Nanobody design against a Streptomyces helix-turn-helix regulator

The target was a helix-turn-helix transcriptional regulator from Streptomyces.

Target sequence: MEPRRNHDPASVRRKRIEAGLKQKELAFRVGISTPHMSSIEHGRVSPSPPVLLRLAAALGCEVPDLMPPHEAVSA

Starting nanobody (numbered sequentially along the chain): EVKLVESGGGLVQPGGSLRLSCAASGRISGIVAMGWYRQTPGKQRDLVAGITSDGPTIYGDSVKGRFTISRDNTKNTVYLQMNSLKPEDTAVYYCAAFSYYPRSGRTEEYWGQGTQVTVSS

Computed backbone of the complex, before any changes:
């Protein structure tokens, strides 16, 4: 059971792997530390809205592609 | 569009130093990150060093402590100071820039043509 968050960690990881980016490379493109990127991918922290926007940009996708399903854990 | 102009590559002896430059021009207000990648034949491009408009510098493990990335904010130019060069640093070095345009939601990647760095005795 994971805390509620503004992103889907599995989707972020999948999009990163599809883009051929290591965590360090994605962190660079987004402007955060590598440990912070790891925490986002493991669902330990939520990215801020500006970071989420830059994640989508770096991954070549849209913000909704990185967000949890509408009916996340509470449904 | 963003145009990247690279300079500074060349031949150097082991233990030597080189400084690479990459100047960005054009629609530069959208750039969120600039940096350097390198590639040897038959291998993937590896991140060497990067700097963001808002974030920390990032270095590849094999260059940490030897290379320094910096930025001249007035020229939108990044520099890579490469010290204590080793033969293993021999590669084509590519400048890269990544842009995000919030109004359109568009993202773009820009790459330089690459510059050869050769470290040989």
């Amino acid at each position: 059971m994971e805390p509620r968050r503004n992103h889907d960690p599995a989707s972020v990881r999948r999009k990163r792997i599809e883009a051929g980016l290591k965590q360090k490379e994605l962190a660079f493109r987004v402007g955060i530390s590598t440990p912070h990127m790891s925490s986002i991918e493991h669902g330990r922290v939520s990215p801020s809205p500006p970071v989420l926007l830059r994640l989508a940009a770096a991954l070549g996708c849209e913000v909704p592609d990185l967000m949890p399903p509408h009916e996340a854990v509470s449904a | 569009e963003v145009k990247l102009v690279e300079s500074g590559g060349g031949l150097v002896q082991p233990g030597g130093s080189l400084r690479l430059s990459c100047a960005a021009s054009g629609r530069i207000s959208g750039i969120v990150a600039m940096g350097w990648y390198r590639q040897t034949p038959g291998k993937q491009r590896d991140l060497v060093a990067g700097i963001t408009s808002d974030g920390p510098t990032i270095y590849g493990d094999s260059v940490k402590g030897r290379f320094t990335i910096s930025r001249d904010n007035t020229k939108n130019t990044v520099y890579l100071q490469m010290n204590s060069l080793k033969p293993e640093d021999t590669a084509v070095y590519y400048c890269a820039a990544f842009s995000y345009y919030p109004r359109s939601g568009r993202t773009e990647e820009y790459w330089g043509q690459g510059t050869q760095v050769t470290v040989s005795s």

All structures and effects on binding described here were computed, so they are plausible estimates rather than measurements.

The first trial, G50R+D54E, was expected to hurt binding badly. In the parent, CDR2 residue Gly50 grazed target Phe28, while Asp54 had no steady contact. The variant could not be placed reliably on the target, perhaps because arginine needs far more room than the glycine left beside that ring.

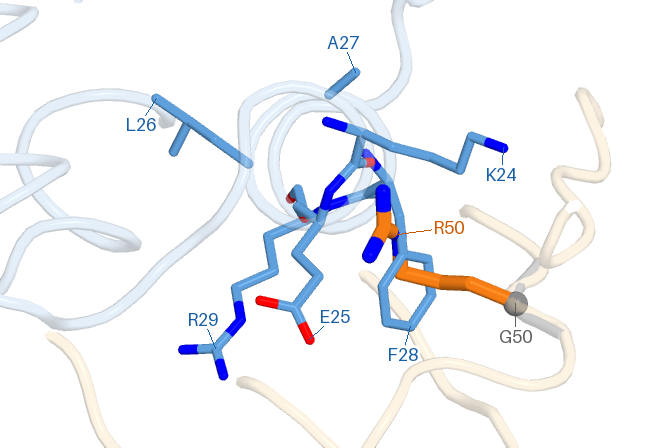
G50R overlaid on the parent's pose near target Lys24 to Arg29, with the old residue in gray, the new in orange and the target in blue. Dashes in these pictures mark polar contacts in a single prediction; the description keeps to bonds found in a majority of the models.

G30N+P56D outperformed the parent by a wide margin in silico and replaced it. CDR2 Pro56 had only brushed target Ser33, whereas Asp56 packed against that loop residue, and binder Val32 gained contact with target Val30. Position 30 in CDR1 had no steady contact before or after. A polar aspartate may suit the serine better, though neither change was tested alone.

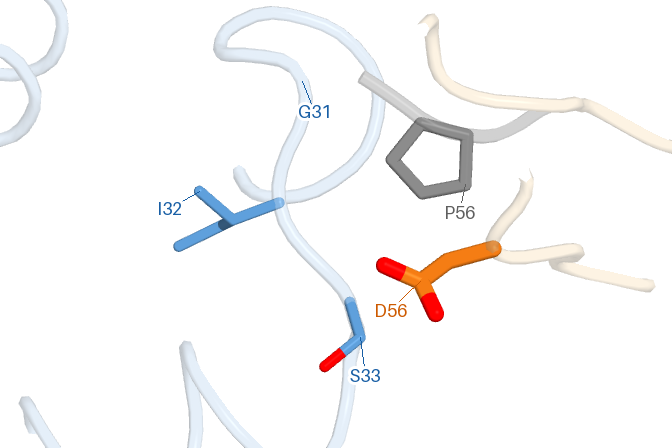
P56D beside target Gly31, Ile32 and Ser33.

T52Y+I58V, both in CDR2, was expected to reduce affinity sharply. Thr52 had rested on target Gly31 and Ile32, and Ile58 on target Lys24, Ala27 and Phe28. No dependable pose emerged. Tyrosine may have crowded the target loop, or the shorter valine may have covered the helix less well.

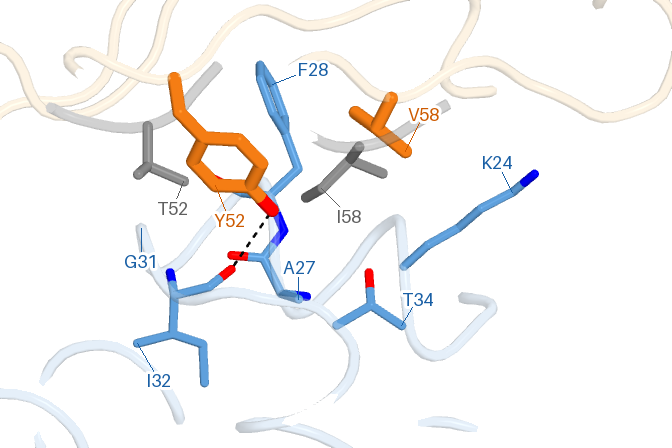
T52Y+I58V with target Lys24, Ala27, Phe28, Gly31 and Ile32.

Next, V32E+D56L underperformed heavily in silico. The parent's Val32 in CDR1 lay against target Val30, and its Asp56 against target Ser33. The variant's placement was uncertain, but a charge beside valine and a hydrocarbon beside serine could both be poor matches.

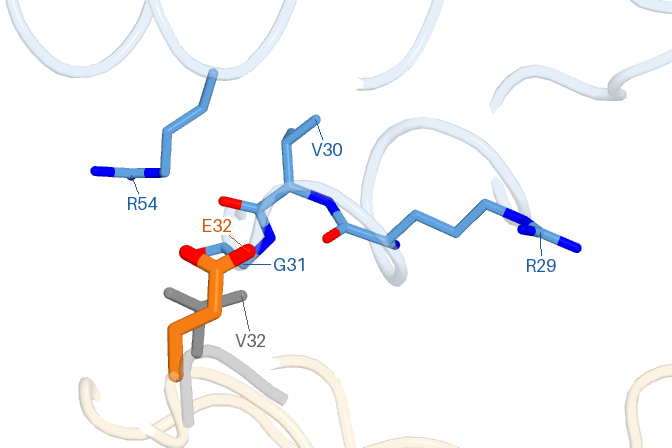
V32E overlaid on the parent's pose near target Arg29, Val30, Gly31 and Arg54.

A33V+D56G was expected to hurt considerably. Binder Ala33 in CDR1 had sat against target Phe28, and Asp56 against target Ser33. With no trustworthy complex to inspect, possible causes were a branched valine crowding the ring and a glycine giving up the aspartate's packing.

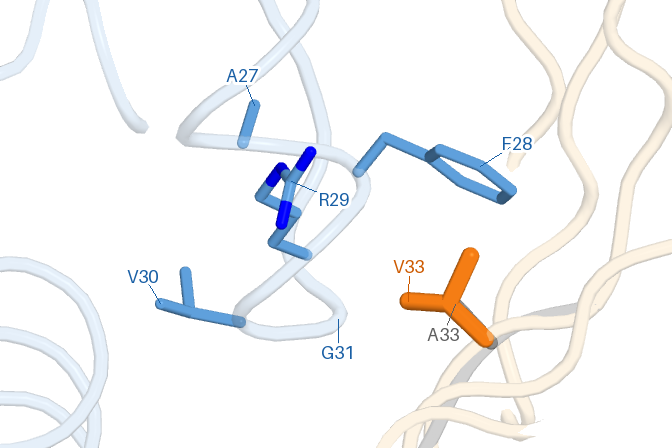
A33V overlaid on the parent's pose beside target Ala27 to Gly31.

In CDR3, Y100D+G105D greatly underperformed the parent in silico. Tyr100 had covered target Leu53, Arg54 and Ala57, with Gly105 just reaching Ala57. The nanobody now took a different pose, in which Asp100 hydrogen-bonded to target His36 and the backbone of target Ser33, and Asp105 to the backbone of target Ser48. These polar contacts apparently could not replace the original arrangement, with its aromatic ring on a partly hydrophobic helix face.

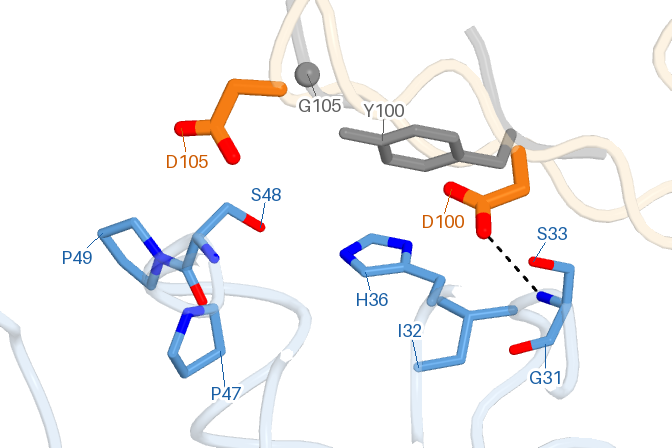
Y100D+G105D with the parent overlaid on the new pose, near target Ile32, Ser33, His36 and Ser48.

A large reduction in affinity was expected from A33L+E109Y. Binder Ala33 had touched target Phe28, and Glu109 in CDR3 had formed a salt bridge with target Arg29. The variant found no reliable pose. Leucine may have been too bulky for position 33, and tyrosine could not keep the charge pair, but their effects could not be separated.

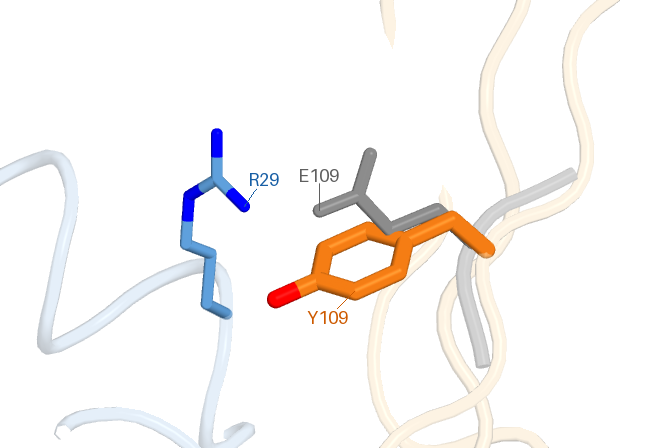
E109Y overlaid on the parent's pose beside target Arg29.

M34F+F98W underperformed severely in silico. Met34 in CDR1 had only skimmed target Phe28, while Phe98 in CDR3 pressed against target Phe28 and Arg29. The resulting complex was uncertain, so overcrowding by the two larger side chains remained only a possible explanation.

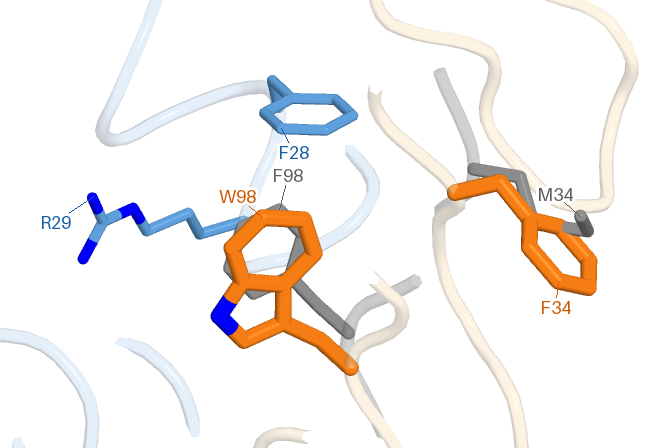
M34F+F98W beside target Phe28 and Arg29.

The trial of G35L+T52L was expected to hurt binding greatly. Gly35 in CDR1 had made glancing contact with target Phe28, and Thr52 had met the target loop at Gly31 and Ile32. No convincing pose was found, possibly because one or both sites lacked space for leucine.

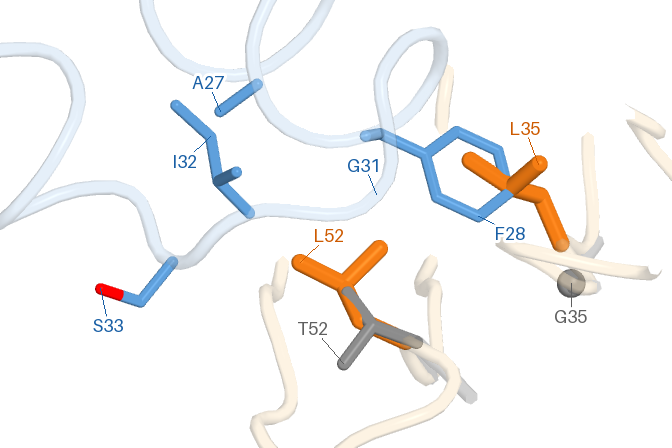
G35L+T52L overlaid on the parent's pose near target Phe28, Gly31, Ile32 and Ser33.

With V32W+T52H, affinity was expected to fall steeply. Binder Val32 and Thr52 had together followed the target from Val30 to Ile32. The variant had no settled placement, and rigid rings may fit this turn less well than compact, branched side chains.

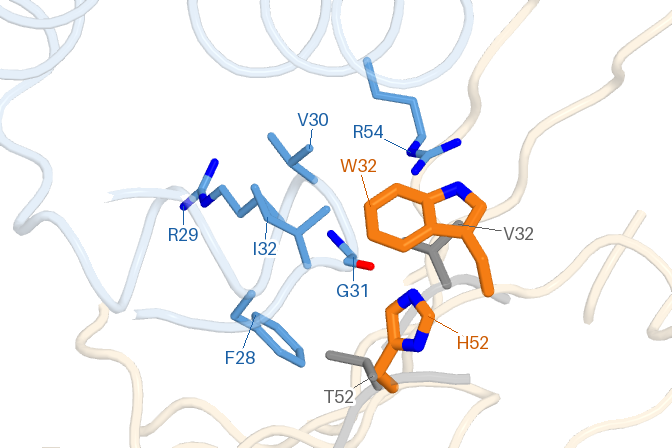
V32W+T52H with target Phe28 to Ile32 and Arg54.

G50H+T52S underperformed by a large margin in silico. Histidine added bulk where Gly50 had bordered target Phe28, and serine removed a methyl group from the residue lying on target Gly31 and Ile32. The pose was again unreliable. Together with the arginine trial, this hinted that position 50 needed to stay small, although both trials carried a second change.

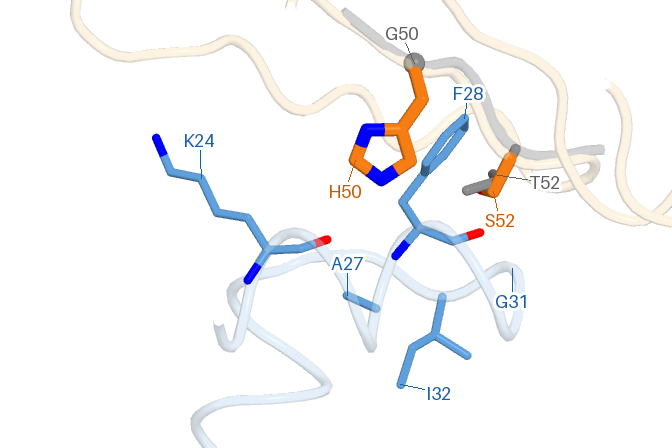
G50H+T52S overlaid on the parent's pose near target Lys24, Ala27, Phe28, Gly31 and Ile32.

A33S+M34R was expected to enhance affinity and became the parent. Binder Ser33 kept alanine's packing on target Phe28 and added a hydrogen bond to that residue's backbone. Arg34, like methionine, hardly reached Phe28. The serine therefore seemed the likelier contributor, offering a hydroxyl without the bulk of valine or leucine.

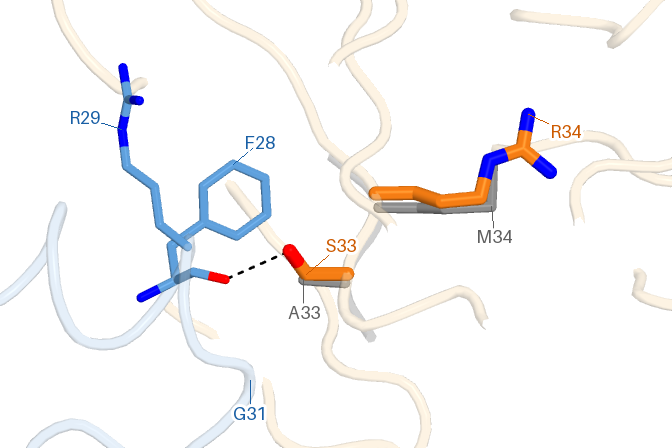
A33S+M34R beside target Phe28, Arg29 and Gly31.

T107Q+E109G outperformed that parent in silico and was carried forward. In CDR3, Thr107 had leaned on target Ala57. The longer Gln107 reached both Ala57 and Ala58 and hydrogen-bonded to the backbone of target Arg29. Gly109 lost the salt bridge to Arg29 and made no steady contact, so that charge pair appeared dispensable in this setting.

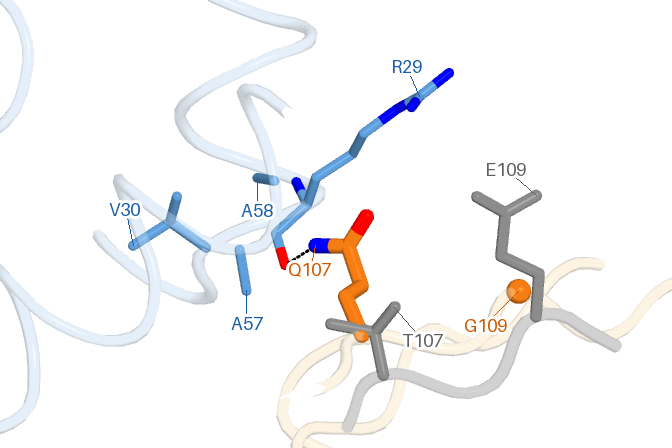
T107Q+E109G with target Arg29, Val30, Ala57 and Ala58.

I58P+Y59Q was expected to hurt. Pro58 retained contact with target Phe28 but lost isoleucine's reach to Lys24 and Ala27. Binder Leu47 also parted from target Glu25, and Thr52 from target Ile32. Gln59 kept tyrosine's backbone hydrogen bond to target Lys24, which made the reduced packing at position 58 the more plausible cause.

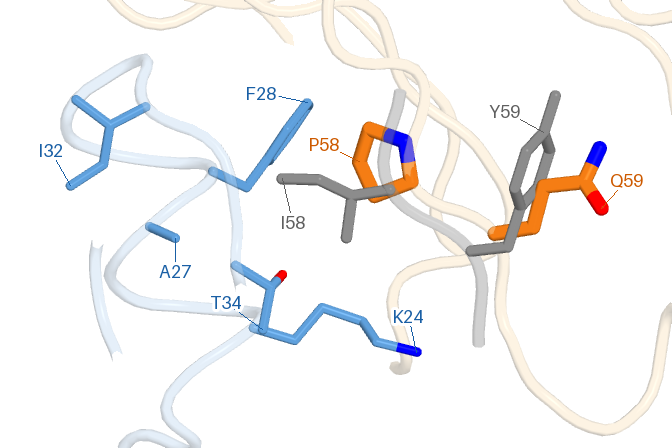
I58P+Y59Q with target Lys24, Ala27, Phe28, Ile32 and Thr34.

R34M+Q107S performed about the same in silico, and the parent was kept. Position 34 stayed at the edge of target Phe28. Ser107 touched target Ala57 but lacked glutamine's contacts with Ala58 and the Arg29 backbone. Unless the changes offset each other, neither Arg34 nor Gln107 was essential, and the earlier gains may have owed more to A33S and E109G.

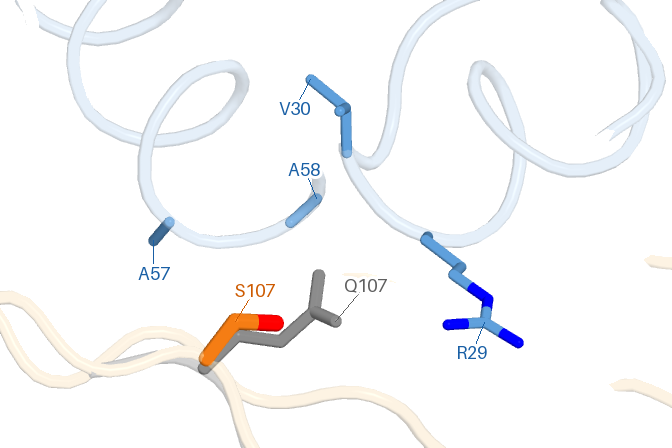
Q107S beside target Arg29, Val30, Ala57 and Ala58.

Reduced affinity was expected for D56S+Y100V. Ser56 still met target Ser33, but Val100 kept only target Arg54, losing tyrosine's contact with Leu53 and Ala57. Gln107 switched its hydrogen bond from the backbone of target Arg29 to that of Arg54, and binder Leu47 left target Lys24. Valine was probably too short to span this helix face.

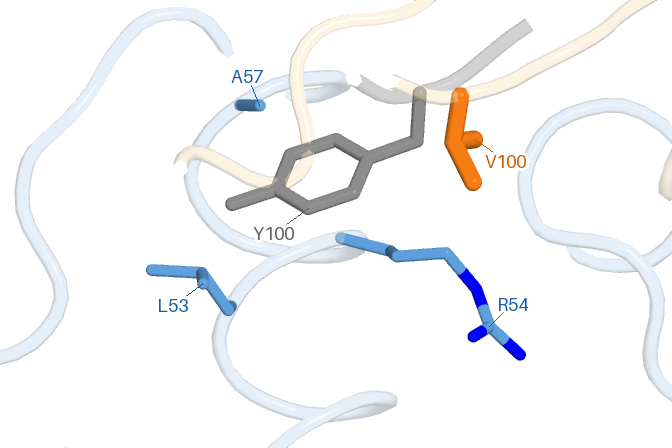
Y100V against target Leu53, Arg54 and Ala57.

S33G+D56E strongly underperformed in silico. Binder Gly33 lost serine's hydrogen bond and most of its contact with target Phe28, while Glu56 preserved the packing on target Ser33. In the framework, Tyr37 gained a hydrogen bond to target Glu25, but Leu47 lost target Lys24. The missing serine side chain seemed the likeliest explanation, though the longer acid could have contributed.

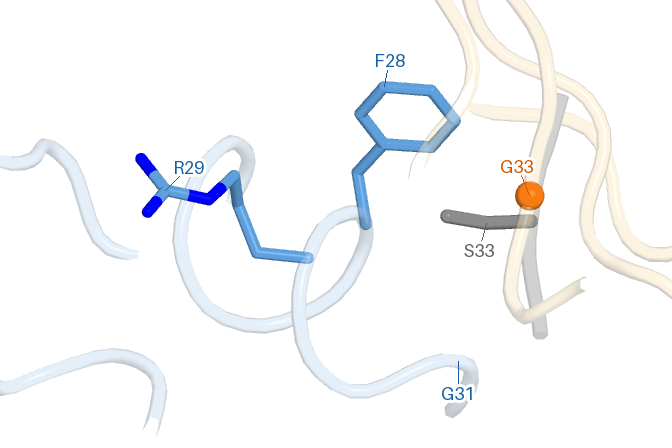
S33G beside target Phe28, Arg29 and Gly31.

I58N+Q107M was expected to reduce affinity. Asn58 hydrogen-bonded to target Thr34 but gave up isoleucine's packing on Lys24, Ala27 and Phe28. Met107 lay against target Val30, Arg54 and Ala57, without glutamine's bond to Arg29. Since the Ser107 variant had tolerated losing that bond, the loss of hydrophobic cover at position 58 probably mattered more.

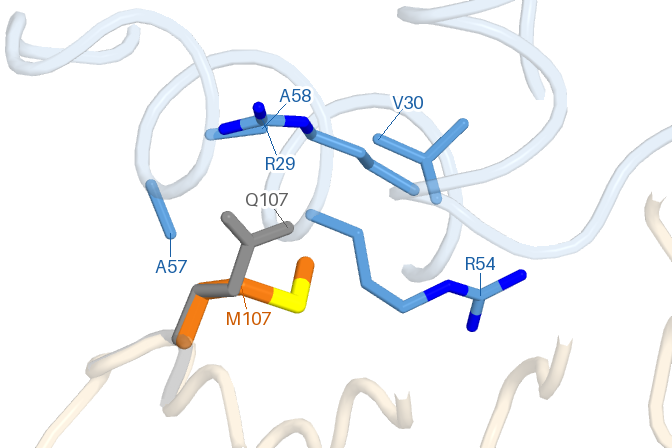
Q107M with target Arg29, Val30, Arg54, Ala57 and Ala58.

The best design overall carried G30N+A33S+M34R+P56D+T107Q+E109G. It far outperformed the starting nanobody in silico, and its interface was predicted with confidence.

Final sequence: EVKLVESGGGLVQPGGSLRLSCAASGRISNIVSRGWYRQTPGKQRDLVAGITSDGDTIYGDSVKGRFTISRDNTKNTVYLQMNSLKPEDTAVYYCAAFSYYPRSGRQEGYWGQGTQVTVSS

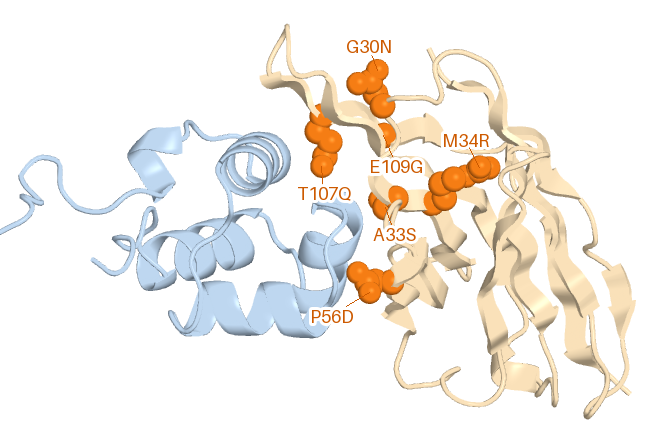
The whole final complex, with the target in pale blue, the binder in pale orange and side chains that differ from the start as orange spheres.

The predictions favored a binder that enclosed target Phe28 with aromatic Tyr37 and Phe98, aliphatic Leu47 and Ile58, and a small hydrogen-bonding serine at position 33. Nearby, binder Asp61 and the Tyr59 backbone held target Lys24. Compact Val32, Thr52 and Asp56 followed the target loop from Gly31 to Ser33, and a broad aromatic Tyr100 covered target Leu53, Arg54 and Ala57. Binder positions 34 and 107 appeared more tolerant, and position 109 did not need its salt bridge. Although changes always came in pairs, the predictions argued against adding bulk at binder positions 32, 33, 35, 50, 52 and 98, removing the side chain at 33, or trading the packing at 58 and 100 for smaller or more polar residues.